Mutating a minibinder against a Rhodanobacteraceae DUF1249 domain-containing protein

Target sequence: MLIHSDSTALPRQSRFGNLMGLYAHNYWSLTRILGPDHLPLGRHQSEGNVGMPVLLDVVERAPYTVEMKLSYAMIDPQSGQLDPSAHIRLYRDARLAEVVTCYFGSRLEHALGRDAPGPKVMRYRLQRNAFFAKWLDYLEHTGHNRFAWKSVPTDPSPPI

Starting binder: MASLERLDDEDGNTFRITDDDGESFIVEDIMAIPAPDGYVLVFYFDEDDEPDSIKVKEENIKN

Predicted structure:
Amino acid sequence: MLIHSDSTALPRQSRFGNLMGLYAHNYWSLTRILGPDHLPLGRHQSEGNVGMPVLLDVVERAPYTVEMKLSYAMIDPQSGQLDPSAHIRLYRDARLAEVVTCYFGSRLEHALGRDAPGPKVMRYRLQRNAFFAKWLDYLEHTGHNRFAWKSVPTDPSPPI
Amino acid sequence: MASLERLDDEDGNTFRITDDDGESFIVEDIMAIPAPDGYVLVFYFDEDDEPDSIKVKEENIKN
Repeated sequence: MLIHSDSTALPRQSRFGNLMGLYAHNYWSLTRILGPDHLPLGRHQSEGNVGMPVLLDVVERAPYTVEMKLSYAMIDPQSGQLDPSAHIRLYRDARLAEVVTCYFGSRLEHALGRDAPGPKVMRYRLQRNAFFAKWLDYLEHTGHNRFAWKSVPTDPSPPI
Repeated sequence: MASLERLDDEDGNTFRITDDDGESFIVEDIMAIPAPDGYVLVFYFDEDDEPDSIKVKEENIKN
């Protein structure tokens, strides 16, 4: 049985209310931060200007897609997890970047509500990608750019 | 000084932000990331549905 609700077209939103526009914006933000090749396979670290180092782990590269994980280089001592962290899928042929999953604000994680079917599911995805855009803006402003990345040894961390 | 308080509502998605001038407003759905010096950077949608941010000291966040 196939039931789907199609809510993709209808009302046009603010500039951050269009999911495809967010995907495109985030692609170009990542291109500025990581460089046009989006870093080679492996783990990389950028120190930035304010003492908040960032990890970027390129997990898989296919001809037109890249899977990566972005996080601060600090582990939350309560959860043992990197916080914030995001799994990003880059579609290099389409020039889109999507946040597939993320863990933000473990101190506030339960506030995000993960059981919002229907219209809330759409807004939830829109929110995550809009806030990701703000996170990338902050990273750019705090010294993370294409020249800041160094390869680092892979350290075993819990899965994101 | 700025503060963030989670409100007790059905969805758990509503918060009160109080800015440095003491002005308060209600927002839904936030993201919080660490910032230096014991601050948290809070992202939220303003009344025009534009994403915005505010720095809040961790001690002024009520979970």

All structures and changes in binding described here are computed predictions, with no measurement to confirm them.

1. Does the R6Y/E50A variant hold on to the target more tightly? Prediction: Seemingly not; its grip loosens greatly. In the starting binder, R6 on strand 1 has no steady target contact, and E50 on strand 6 only grazes target S14 and F16. The variant cannot be placed reliably, and these sparse contacts do not explain why.

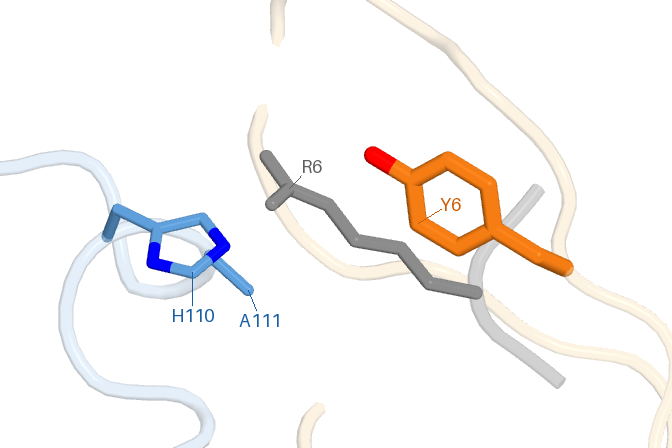
R6Y overlaid on the earlier pose, with the old side chain gray, the new one orange, and target H110 and A111 blue. In every panel, a dashed line is a polar contact in that particular model; the text counts only contacts that most of the models share.

2. What happens to binding in the D29N/P51S variant? Prediction: It likely stays put. Binder loop residue 29 loses its charge and its contact with target Q127. On strand 6, proline lay against target F16 and K134, whereas serine just brushes A130 and K134. The binder shifts, and new packing of its I33 against target F131, K134 and Y138 may offset the losses. The starting design is kept.

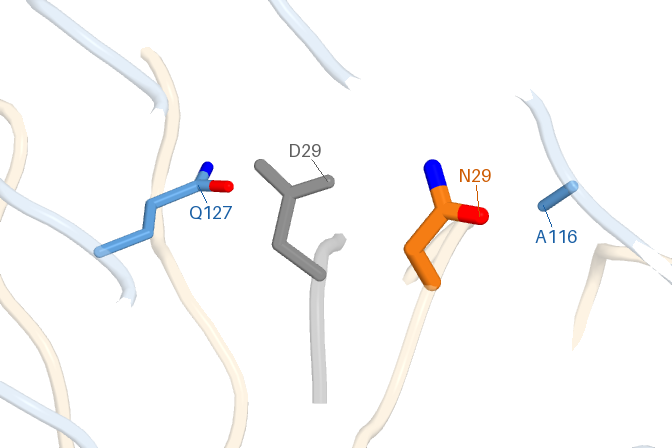
D29N with target A116 and Q127.

3. For the R6Y/D49I variant, in which direction does binding change, if any? Prediction: Downward; it deteriorates sharply. Neither R6 nor D49, on strand 6, touches the target steadily, and the variant has no dependable pose. Two charged side chains give way to more hydrophobic ones, but no contact accounts for the result.

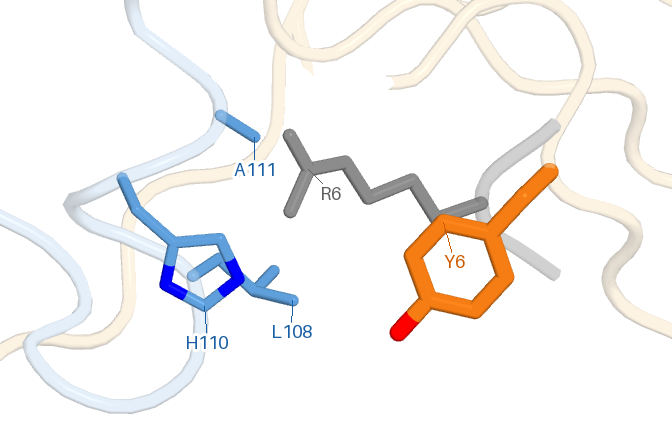
R6Y overlaid on the earlier pose, with target L108, H110 and A111.

4. Is binding to the target worse or better with R6F/F45T? Prediction: Much worse. On strand 5, F45 rests against target Q127, A130 and F131; threonine trades this packing for a hydrogen bond to Q127 as the binder shifts. Position 6 still lacks a steady contact. Every variant with an aromatic there fares badly, which casts suspicion on it, though a second mutation is always present.

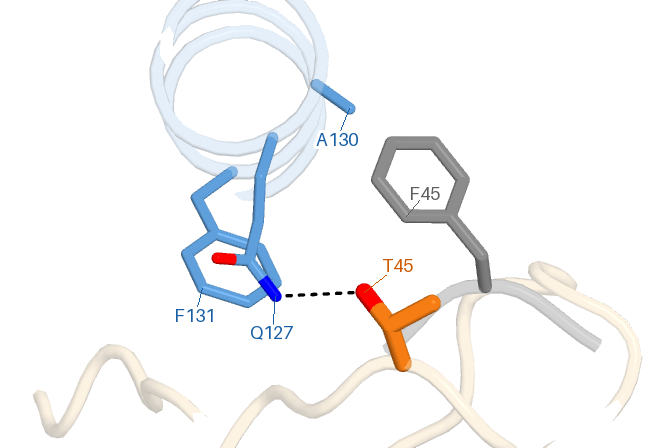
F45T with target Q127, A130 and F131.

5. Does the E58M/I61A variant hold on to the target more tightly? Prediction: Seemingly not; its grip is far looser. Both positions lie in a binder loop. Methionine cannot keep E58's salt bridge to target R107, and alanine shortens a side chain that skimmed target L108. Either loss could help explain why no reliable pose emerges.

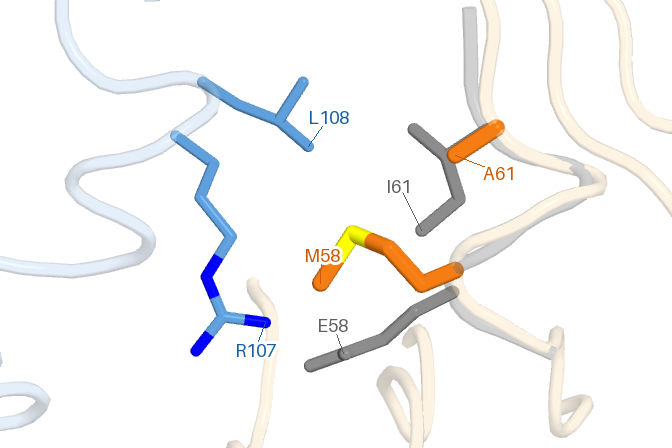
E58M/I61A overlaid on the earlier pose, with target R107 and L108.

6. What happens to binding in the E58P variant? Prediction: It likely goes down steeply. This mutation alone leaves the binder's placement uncertain. The salt bridge to target R107 may matter in the starting pose, although proline could also distort the loop.

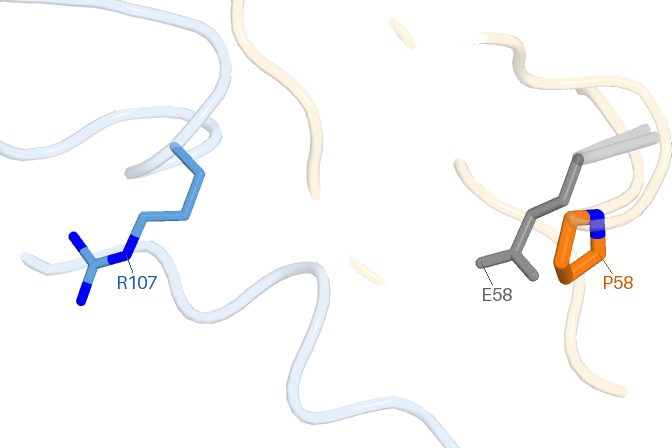
E58P with target R107.

7. For the D29I/N63W variant, which way does binding move, if at all? Prediction: Downward, by a wide margin. Isoleucine puts a nonpolar group where D29 met the target's polar Q127, and tryptophan adds bulk at the binder's last residue, which had no steady contact. Without a trustworthy pose, the cause remains open.

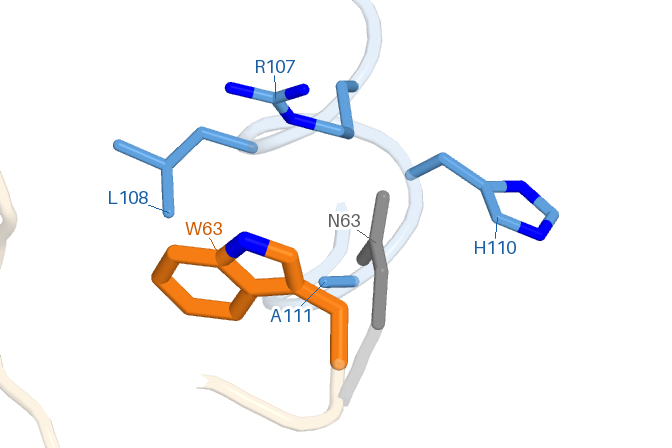
N63W with target R107, L108, H110 and A111.

8. Is binding worse or better with F43L/E50W? Prediction: Far worse. F43, on strand 5, sits against target F131, K134 and W135, and leucine may fit this largely aromatic patch less well. Tryptophan could also crowd target S14 and F16, which E50 lightly touched. The variant's pose is too uncertain to tell.

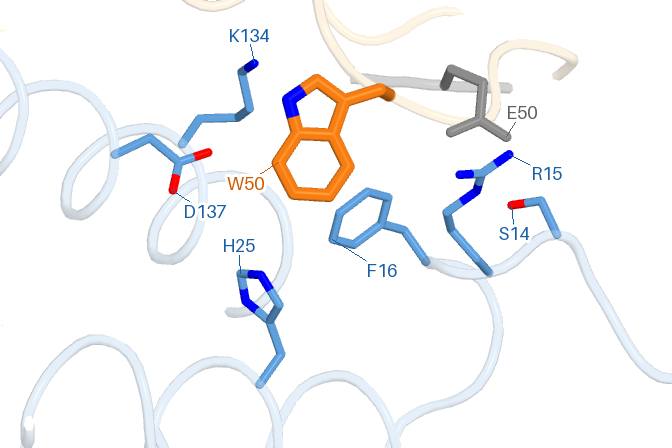
E50W overlaid on the earlier pose, with target S14, R15, F16, H25, K134 and D137.

9. Does the I33G variant grip the target more tightly? Prediction: Seemingly not; its hold weakens greatly. I33, on strand 4, nestles against target Y72, P84 and W135, while glycine only grazes P84 and R107 in a shifted pose. This patch appears to need a hydrophobic side chain, and glycine may also destabilize the strand.

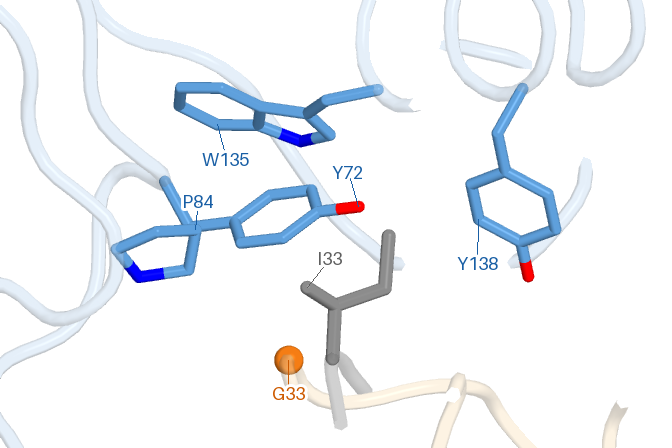
I33G with target Y72, P84, W135 and Y138.

10. What happens to binding in the F45G variant? Prediction: It likely stays about level. Position 45 loses its packing against target Q127, A130 and F131, but the binder shifts, bringing its R6 against target R114 and its F15 against target L112. The ring thus seems dispensable, which points tentatively to R6F as the trouble in variant 4.

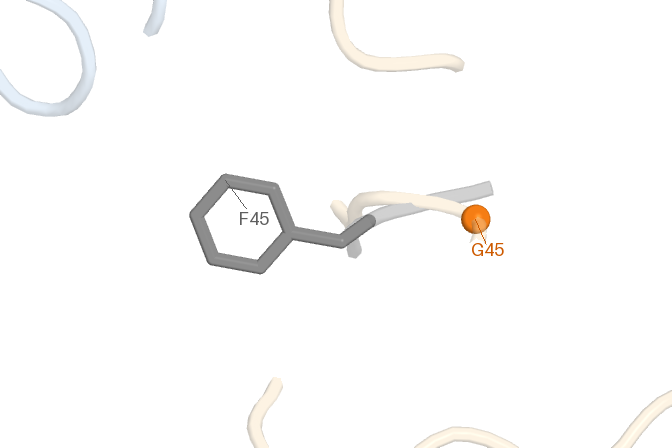
F45G, with the old binder overlaid on the new pose and no target residue near enough to draw.

11. For the A35M variant, what is the direction of any change in binding? Prediction: No directional change. Like alanine, the longer methionine on strand 4 merely skims target M52 and Y138, so its extra surface seems to go unused. Contacts elsewhere are traded as the binder shifts.

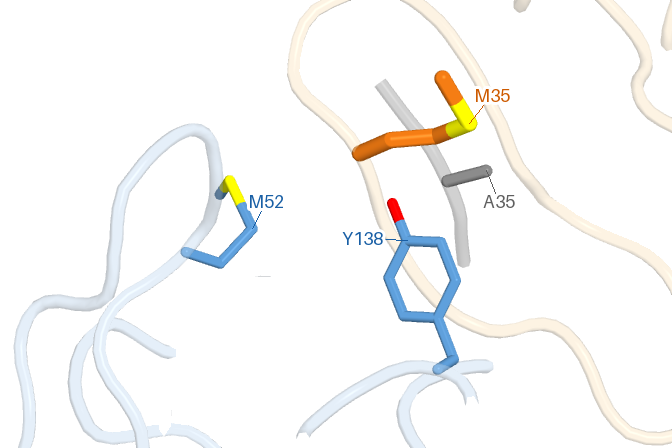
A35M with target M52 and Y138.

12. Is binding worse or better with D29L/P34V? Prediction: Worse. Residue 29 moves from target Q127 to L108, a natural partner for leucine. On strand 4, valine gives up proline's packing against target Y72 and only brushes A111. The shift also separates binder I33 from target W135, a plausible cost. The starting binder remains the best design so far.

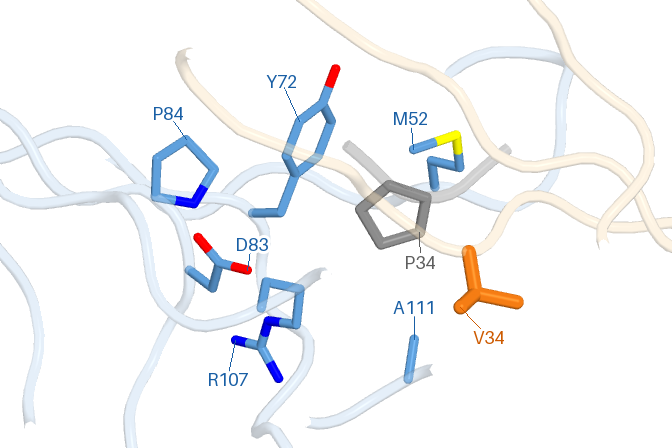
P34V with target M52, Y72, D83, P84, R107 and A111.

13. Does the D29N/E50Q variant hold on to the target more tightly? Prediction: Seemingly yes. Two acids become neutral amides. N29 hydrogen-bonds to target Q127 and leans on L108, while Q50 loses the faint contact with target S14 and F16. In the shifted pose, binder R6 hydrogen-bonds to the backbone of target G105, and the binder's I30 backbone to target S106. D29N brought no gain alongside P51S, so it cannot be credited alone. Both mutations are carried forward.

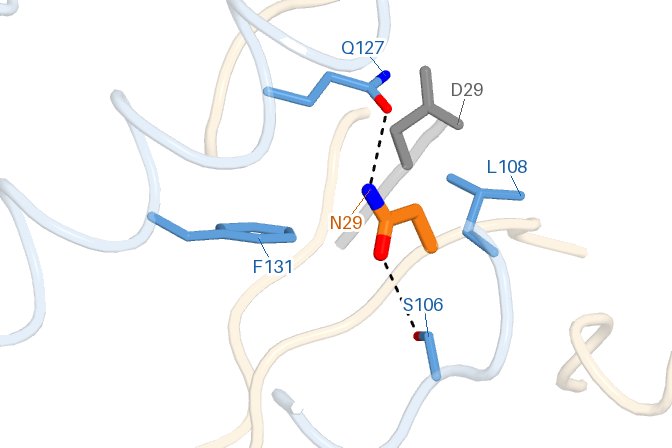
D29N with target S106, L108, Q127 and F131.

14. What happens to binding when E58I is added? Prediction: It likely goes up. In the best design so far, E58 no longer pairs with target R107, so replacing it presumably costs less than in variants 5 and 6. Isoleucine makes no steady contact either, and binder P34 loses its contacts with target M52 and Y138, leaving the gain unexplained. E58I is kept.

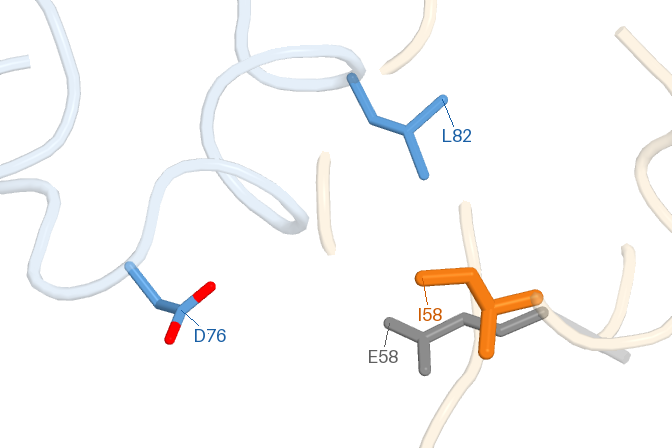
E58I with target D76 and L82.

15. For the M31L/P51L variant, which way does binding change, if at all? Prediction: Upward; binding improves. On strand 4, L31 keeps methionine's contacts with target F104, F131 and W135 and exchanges K134 for P84. L51 retains target K134 and also reaches F131. Fuller hydrophobic packing around F131 may outweigh the loss of hydrogen bonds from the binder's backbone to target F104 and S106. Both mutations are kept, their separate contributions unknown.

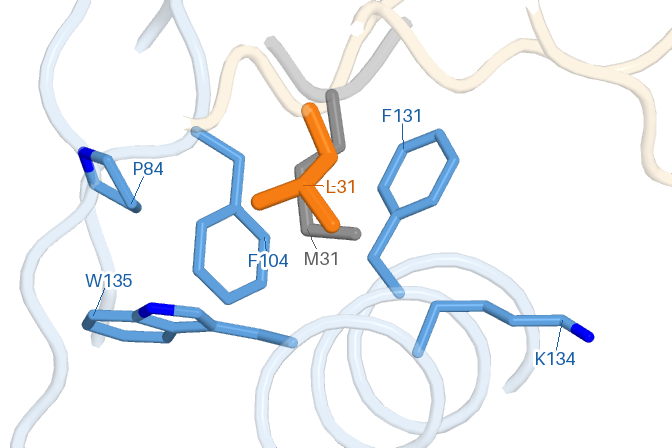
M31L with target P84, F104, F131, K134 and W135.

16. Is binding worse or better with L31M/P34E? Prediction: Much worse. The binder adopts a different pose. M31 still meets target F131 and W135 but swaps P84 and F104 for V99, R128 and F132. Residue 34 leaves target Y72 and D83 for Y103. Since earlier designs tolerate M31, a glutamate repelled by target D83 is the likelier cause, though it is not tested alone. Neither mutation is kept.

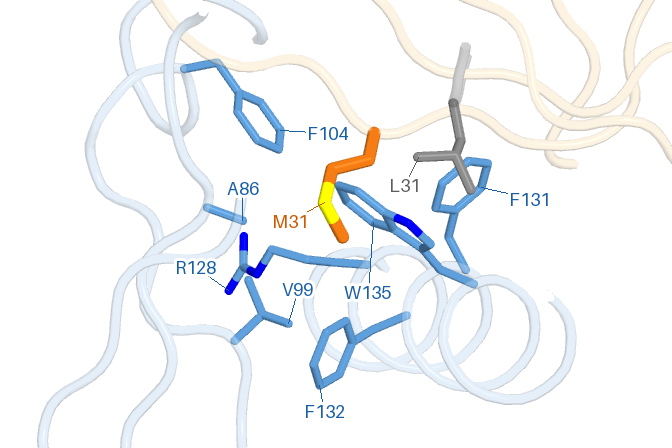
L31M with target A86, V99, F104, R128, F131, F132 and W135.

The best design overall is variant 15, which carries D29N/M31L/E50Q/P51L/E58I. It is predicted to bind far better than the starting design, through a confidently modelled interface.

Final binder: MASLERLDDEDGNTFRITDDDGESFIVENILAIPAPDGYVLVFYFDEDDQLDSIKVKIENIKN

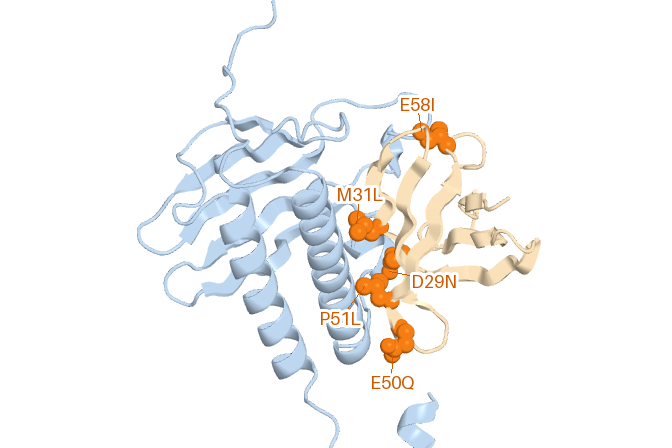
The final complex, with the target pale blue, the binder pale orange and the mutated side chains as orange spheres.

What does this target want from a binder? The predictions favor a hydrophobic strand face over target F131, W135 and Y138, made of aliphatic side chains at binder positions 31, 33, 41 and 51 together with the ring of F43. Binder P34 covers target Y72, while F45 appears expendable. Around this core, they favor polar partners: binder R6 for the backbone of target G105, an amide at 29 for target S106, and D49 for a salt bridge to target R123. Glutamine at 50 is favored in company with N29, and isoleucine at 58 once the salt bridge there is gone; I58 ends up against target Q78 and S79.

The predictions argue against glycine at binder position 33 and, in the starting pose, proline at 58. Aromatics at 6 and replacements of P34, F43 or D49 also look unfavorable, though that evidence comes only from paired mutations.